Researcher: A methionine flanked by prolines stands out in a loop at this site on SecB, the preprotein translocase subunit from Hazenella coriacea.

The target sequence is: MNMKQTFDWLVSHAEFKEVELVSLMCSQNKQLVDSLGNVHISIDYTSLEMVQDGYEWMFPVRFCIRAYHGEQGDPPPEENHLFCIEFVLDCIYSLDIEEECSTSHPKKIDQSLPEQQVLSNVWPYARELVSNLTIRMGFPPLMIPPLKQAT

The starting minibinder is: QRLRETEPAPDLLDPDASSLEVDGDVIPLPDGLYDVRFRVTVFDANGDVLEERDYDFEIEIRRRR

Modelled complex:
Amino acid sequence: MNMKQTFDWLVSHAEFKEVELVSLMCSQNKQLVDSLGNVHISIDYTSLEMVQDGYEWMFPVRFCIRAYHGEQGDPPPEENHLFCIEFVLDCIYSLDIEEECSTSHPKKIDQSLPEQQVLSNVWPYARELVSNLTIRMGFPPLMIPPLKQAT
Amino acid sequence: QRLRETEPAPDLLDPDASSLEVDGDVIPLPDGLYDVRFRVTVFDANGDVLEERDYDFEIEIRRRR
């Protein structure tokens, strides 16, 4: 089985099911008084190793959102950030294999879905979570930019 | 299906309508720099604006390995 055939099979048989919050950490530094300066936001995301559990695929994505003053791309030490939000979301797909007997295709799949496809499903959940958390921390709601889409 | 894009599409993708044909798009990763403005408006009990404040952010989105 080559990479192209596995990828085509995955795309055809994987159905998005849900997003789960796996872990969450927040911190804030409420003593930053020089606050009318520019606020810079960095959003780091990492696609973690996929996990297959039976007929479900789980694609974890870690997000780290940091707010800080200073120059873009040159964040201060973390204790001087206005806030830091880190969480992991599992993007869960179900495999539609009921139509075919399991004897003809592998139970273990060597290839992942495209990162862009996984992100398109988790990004709205990350946007809502970050907006909610920033409000609860007493900041204006941070609306992460939406993914660019043709829809 | 509004748009088919099969010729420049890599062989890795199934050419079925749902996966390839959204406006000829390859959905790019979201990496980049964004300027975002948030407007917060405070209303009184009559629905009149009491206060309005804009917050400007520069957001950098980065893929990490």

How do they meet?

Modeller: Every structure and outcome here is a computed prediction, not a laboratory measurement. The binder's fourth strand pairs with the target's strand from Val39 to Tyr45, while other binder side chains rest on the loop around target Met143. Each step changes the template, meaning the best binder so far.

Researcher: What does L13P/Y34I/Y55E do?

Modeller: It is predicted to impair binding, and no reliable pose emerges. Binder Leu13, in a loop, has no lasting contact, but Tyr34 and Tyr55, in the third and fourth strands, lie against target Pro145 and Pro140. Aromatic rings suit proline surfaces, so losing them may be the cost.

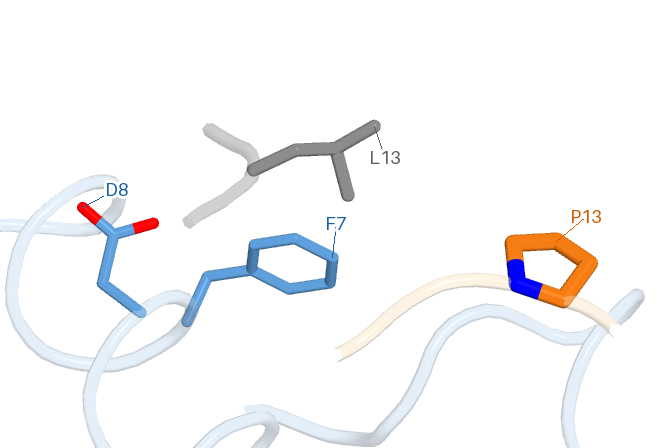
L13P laid onto the earlier pose near target Phe7 and Asp8, with the old side chain gray, the new one orange and target residues blue. Dashes in these pictures mark polar contacts in a single prediction; some don't hold up in repeat predictions, and the text doesn't count them.

Researcher: And E7F/F57Y/E58S?

Modeller: Predicted affinity increases greatly, and this becomes the template. The pose shifts. In the first strand, Phe7 replaces an unengaged glutamate and covers target Ser131, Ile135, Pro141 and Met143, a largely nonpolar patch. In the fourth, Tyr57 keeps target Val39 and Ile41, adds Leu142 and hydrogen-bonds to the Met143 backbone, while Ser58 preserves the strand pairing. The new packing plausibly helps, though no change is isolated.

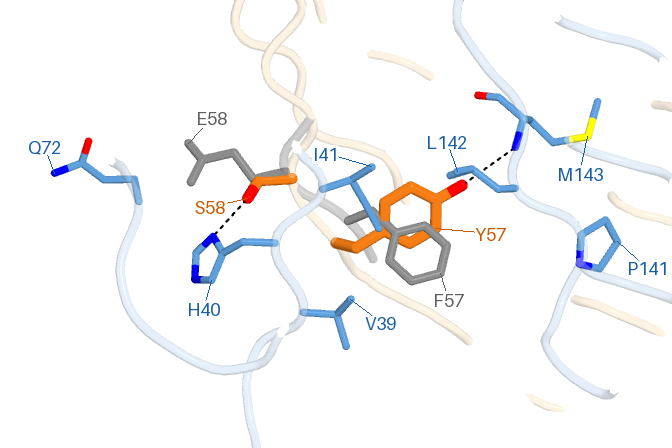
E58S and F57Y with target Val39, His40, Ile41, Leu142 and Met143.

Researcher: What about V22I/E60L?

Modeller: Predicted affinity is about the same, so the template stays. Binder residue 22, in the second strand, adds target Met143 to its Pro141 contact. Leu60 touches target Gln72 and keeps the fourth strand's backbone bonds to Ile41 and Ile43, which need no particular side chain.

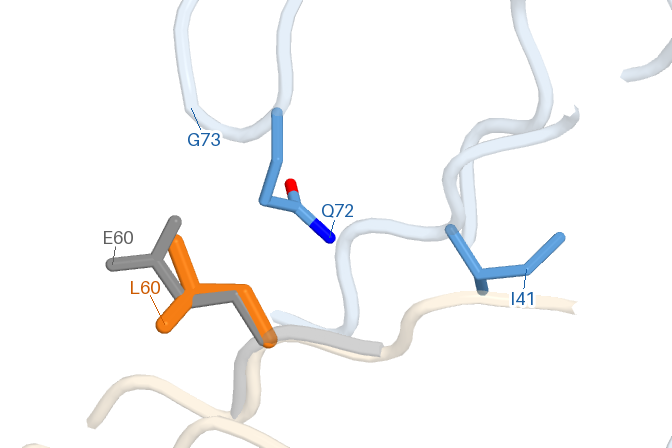
E60L with target Ile41, Gln72 and Gly73.

Researcher: How does V22Y/E60Q/R62Y fare?

Modeller: It is predicted to destabilize the complex severely, leaving no dependable pose. Tyrosine may be too bulky where binder Val22 meets target Pro141, and the fourth strand gives up Arg62's salt bridge to target Asp44. This step cannot separate those possibilities.

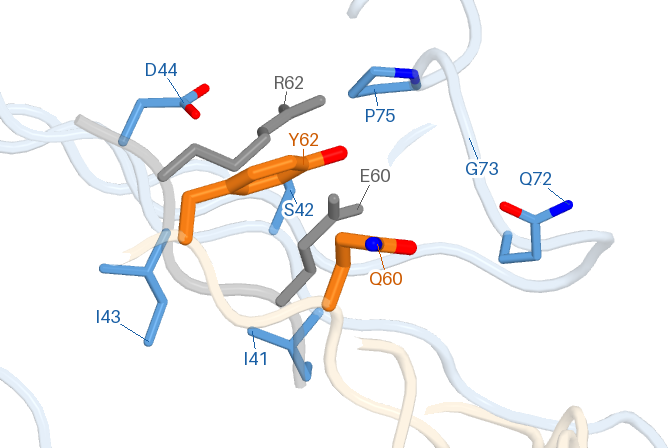
R62Y and E60Q laid onto the earlier pose, with target Ile41, Ser42, Ile43, Asp44 and Gln72.

Researcher: What follows from R2W/F7E/Y57Q?

Modeller: The modelled interaction gets much weaker, and the binder's placement becomes uncertain. Its Arg2, in the first strand, has no regular partner. Phe7 and Tyr57, however, both cover nonpolar target surface, which glutamate and glutamine probably cover poorly.

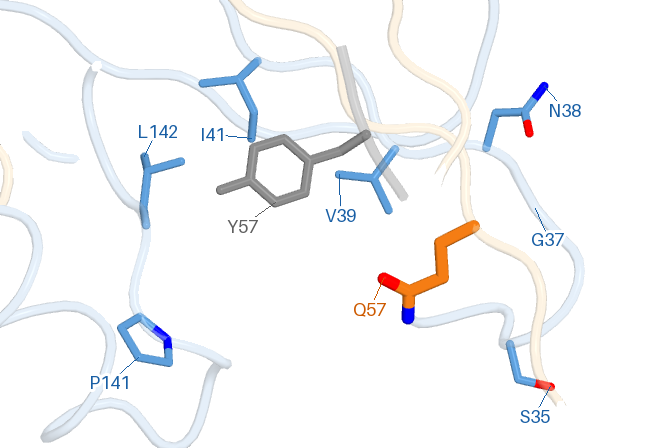
Y57Q laid onto the earlier pose, with target Val39, Ile41, Pro141 and Leu142.

Researcher: And P28R/Y55P/D56N?

Modeller: Predicted affinity decreases sharply, again without a trustworthy pose. Binder Pro28, in the second strand, only grazes target Lys148, and Asp56 grazes Val39. Proline at 55 removes the ring resting on target Pro140 and, lacking a backbone NH, may disrupt the fourth strand. Arg28 could also repel the lysine.

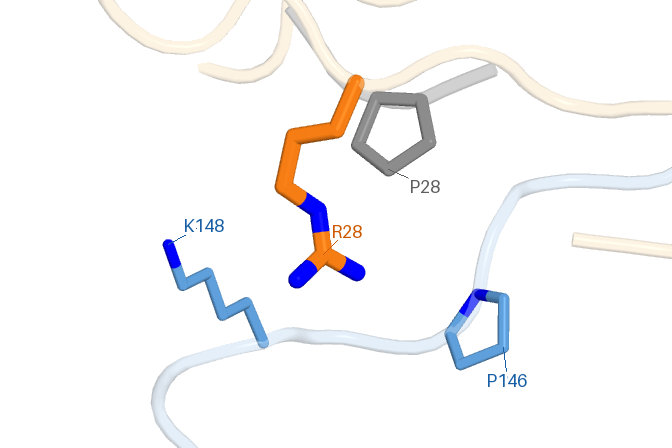
P28R with target Pro146 and Lys148.

Researcher: What does S58Q do alone?

Modeller: It is predicted to impair binding severely. Like serine, binder Gln58 hydrogen-bonds to target His40 and the Ile41 backbone, but its pairing with Val39 is lost. Farther away, the binder's first strand loses contacts with target Met143 and Ser131. The similarly sized starting glutamate kept the Val39 pairing, so size alone is not a full explanation.

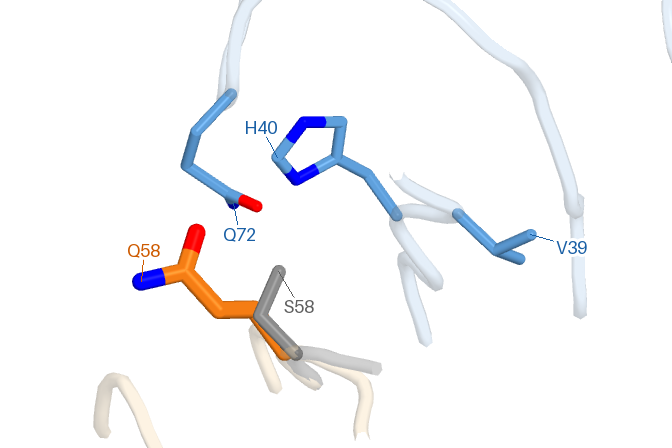
S58Q with target Val39, His40 and Gln72.

Researcher: What about L3F/P10T/V26Y?

Modeller: The modelled interaction gets weaker. In the template, binder Leu3 in the first strand meets target Met143, Pro10 in a loop meets Ile135, and Val26 in the second strand meets Pro145. The pose shifts and none of the replacements holds a contact. Binder Phe7 also leaves target Ser131 and Ile135, so the loss may reflect the whole rearrangement.

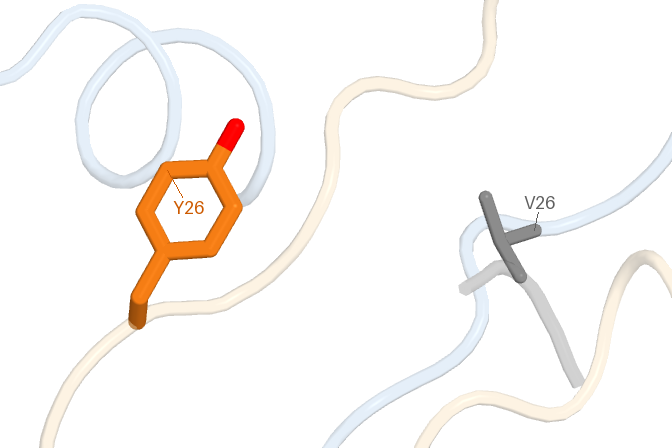
V26Y with the old binder laid onto the new pose and no target residue close enough to draw.

Researcher: And R62Y by itself?

Modeller: Predicted affinity is essentially unchanged, and the template stands. Binder Tyr62 keeps the backbone bonds to target Ile43 and Tyr45, trading the Asp44 salt bridge for packing against Ile43 and Asp44. That bridge seems dispensable, which turns suspicion for the V22Y/E60Q/R62Y result toward the other changes or their combination.

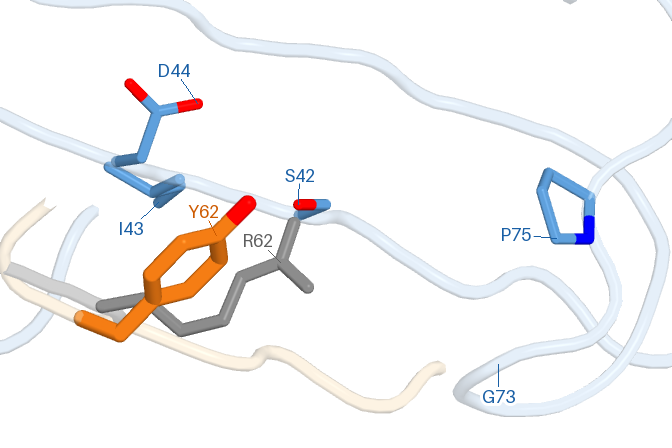
R62Y with target Ser42, Ile43 and Asp44.

Researcher: How does F7L/L20S/Y34A turn out?

Modeller: It is predicted to destabilize the complex. Binder Leu7 sits on target Val33, Phe139 and Pro140, away from the patch phenylalanine covers. Ser20, in the second strand, loses leucine's contacts with target Ile135 and Pro141, and Ala34 hardly reaches Pro145. Each change shrinks a side chain, probably leaving nonpolar surface exposed.

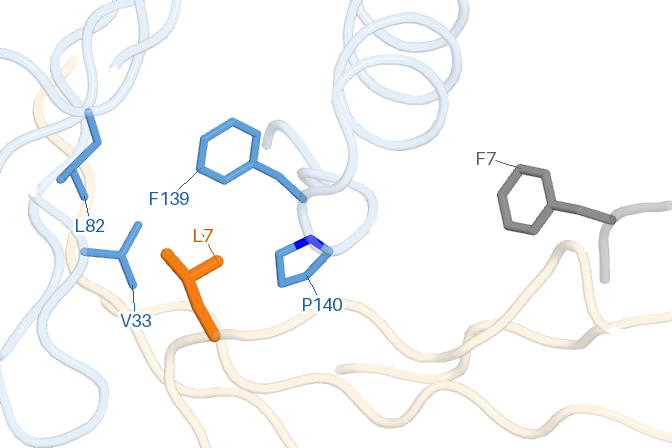
F7L with the old binder laid onto the new pose, near target Val33, Phe139 and Pro140.

Researcher: What happens with F7Q/Y55I/S58F?

Modeller: Predicted affinity decreases. Binder Gln7 only brushes target Ser131, Ile135 and Pro141. Ile55 still meets target Pro140, and Phe58 keeps the strand pairing but swaps its hydrogen bond to His40 for packing on Asn38 and His40. Thinner coverage at 7 is a plausible cause, though the lost bond may contribute.

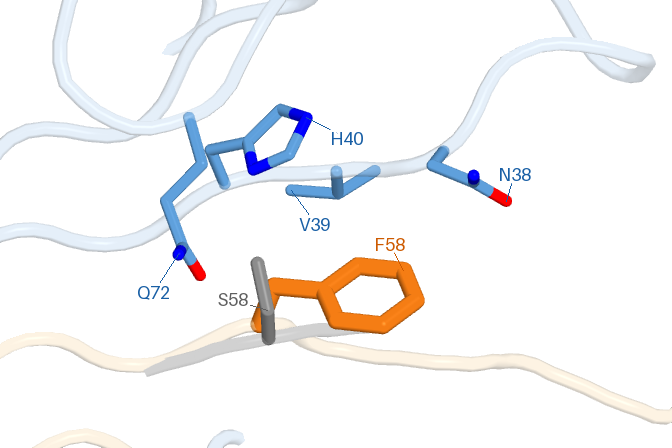
S58F with target Asn38, Val39, His40 and Gln72.

Researcher: And P10G/V26P/R63Q?

Modeller: The modelled interaction gets far weaker, and the pose moves. Binder Gly10 loses target Ile135, and Pro26, an awkward residue for a strand, loses Pro145. At the end of the fourth strand, Gln63 stays on target Tyr45 but offers Glu115 only a neutral hydrogen bond in place of a salt bridge. Any of these could matter.

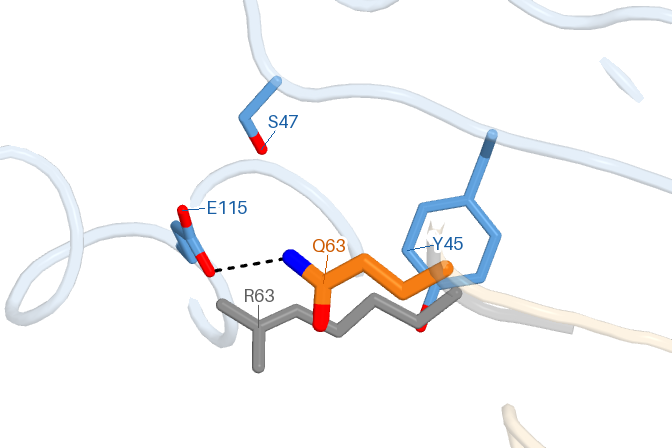
R63Q with target Tyr45, Ser47 and Glu115.

Researcher: What does V22W do?

Modeller: It is predicted to impair binding. Binder Val22 rests on target Pro141, whereas tryptophan finds no lasting contact. The pose shifts, and the first strand loses contacts with target Met143 and Ser131. Together with the isoleucine and tyrosine variants, this suggests room for a modest aliphatic side chain but not a large ring.

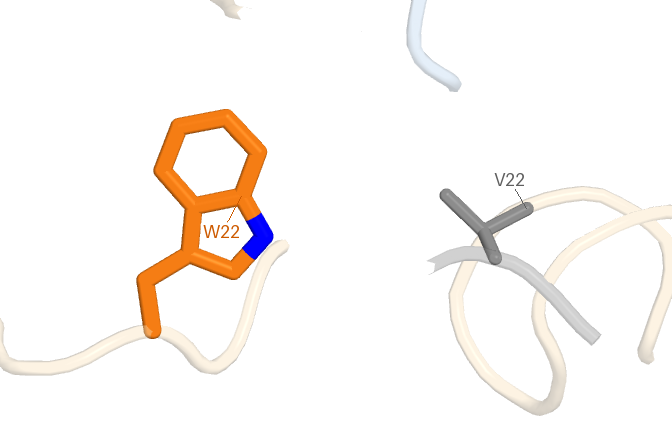
V22W with the old binder laid onto the new pose and no target residue within drawing range.

Researcher: And V26W?

Modeller: Predicted affinity increases, making this the template. Binder Val26 touches only target Pro145, while tryptophan spreads along Met143, Ile144, Pro145 and Pro146 and hydrogen-bonds to the Met143 backbone. The broad indole, with its NH donor, appears well matched to this stretch. Tyrosine made no such contacts, though it came with other changes.

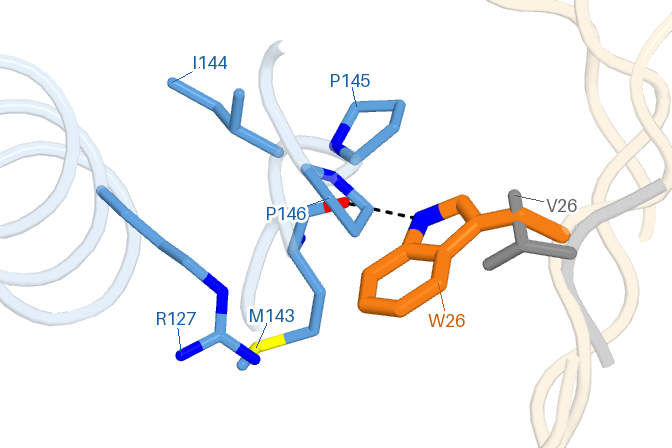
V26W with target Arg127, Met143, Ile144, Pro145 and Pro146.

Researcher: What about T6I/L12Y/F38Q?

Modeller: This is predicted to destabilize the complex. Binder residue 6, in the first strand, stays unengaged. In a shifted pose, the loop residue Tyr12 lies on target Ile144, Pro145 and Pro146, whereas leucine skims Ile135. Gln38, in the third strand, trades packing on target Met143 for a hydrogen bond to the Pro141 backbone. Binder Phe7 loses target Ser131 and Ile135, which may outweigh the gains.

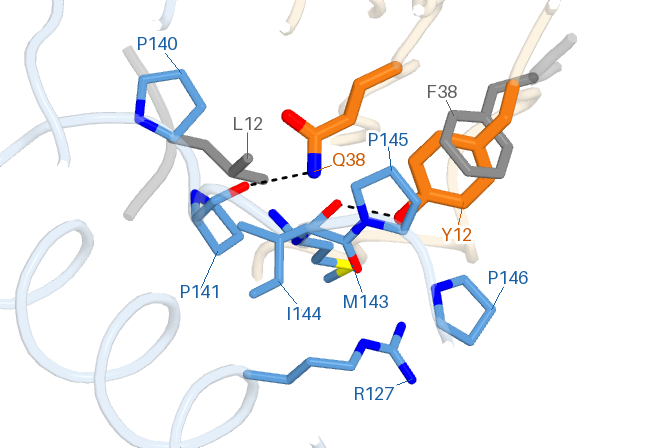
L12Y and F38Q with the old binder laid onto the new pose, beside target Pro141, Met143, Ile144, Pro145 and Pro146.

Researcher: How does L3F/G32D fare?

Modeller: The modelled interaction gets stronger, and both changes join the template. Binder Phe3 keeps leucine's contact with target Met143, and aromatic rings generally suit methionine. Asp32, replacing an unengaged loop glycine, just reaches target Lys148. Nearby, binder Asp31 gains a backbone hydrogen bond to that lysine, and Tyr34 bonds to the target's Pro146 backbone. A better seated loop may help, but the credit cannot be divided.

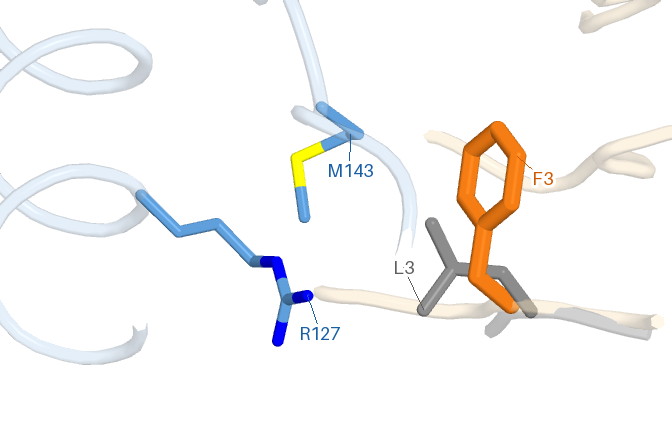
L3F with target Arg127 and Met143.

Researcher: And L12Y/E60Q/R65Q?

Modeller: It is predicted to improve binding and becomes the template. Here binder Tyr12 hydrogen-bonds to the target's Ile135 backbone and rests on Gly138, where leucine has no stable contact. Gln60 keeps the strand pairing, and terminal Gln65, like arginine, only grazes target Thr46. Binder Ser58 gains a hydrogen bond to target Gln72, and Arg62 a salt bridge to Asp74. Removing the charge at 60 may ease that approach, though Tyr12 is also a candidate.

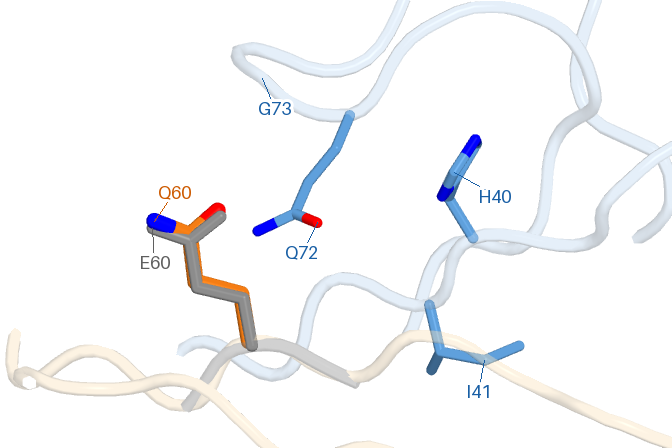
E60Q with target His40, Ile41, Gln72 and Gly73.

Researcher: What does Y57F/R63P do?

Modeller: Predicted affinity decreases. Binder Phe57 meets target Val39, Ile41 and Leu142 just as tyrosine does, whose earlier bond to Met143 is already absent from this template. Pro63 keeps target Tyr45 but loses the packing and salt bridge with Glu115, and may distort the strand. That makes it the likelier cause.

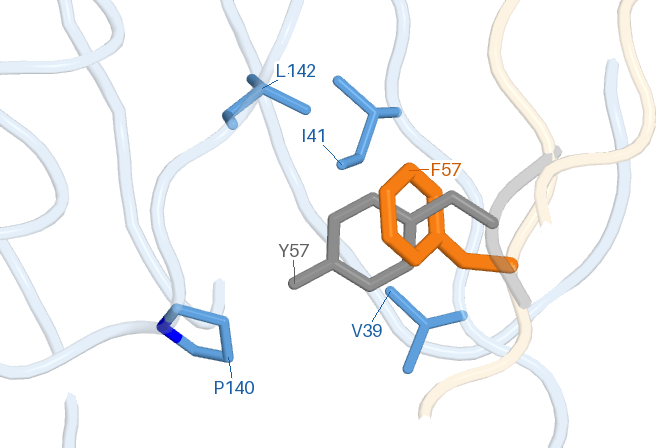
Y57F with target Val39, Ile41, Pro140 and Leu142.

Researcher: Which design comes out best overall?

Modeller: The one carrying E7F/F57Y/E58S, V26W, L3F/G32D and L12Y/E60Q/R65Q. Its interface is confidently modelled, and its predicted affinity is far above that of the start.

Its sequence is: QRFRETFPAPDYLDPDASSLEVDGDWIPLPDDLYDVRFRVTVFDANGDVLEERDYDYSIQIRRRQ

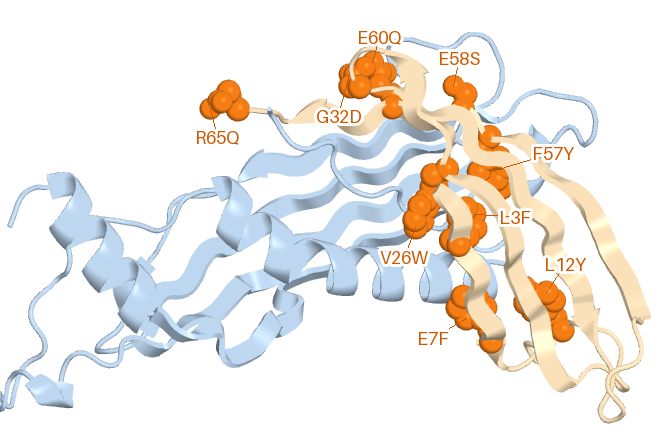
The final complex, with the target pale blue, the binder pale orange and side chains that differ from the start as orange spheres.

Researcher: So what does this target want from a binder?

Modeller: The predictions favor a paired strand beside broad nonpolar coverage. Binder residues 58, 60, 62 and 64 make backbone bonds along target Val39 to Tyr45, with Tyr57, Ile59 and Ile61 covering the hydrophobic side. Serine suits 58 and arginine at 63 complements target Glu115, while 60 and 62 tolerate varied side chains.

They also favor aromatic rings around the target's proline-rich loop: Phe7 across Ile135 and Pro141, Trp26 along Met143 to Pro146, and Tyr34 and Tyr55 on Pro145 and Pro140. Binder Phe3, Tyr12 and Asp32 belong to favored combinations, without individual proof.

The clearest things to avoid are glutamine at 58 and a bulky ring at 22. With less certainty, since they come in combinations, the predictions also disfavor smaller or polar residues at 7, losing the arginine at 63, and new prolines in the strands.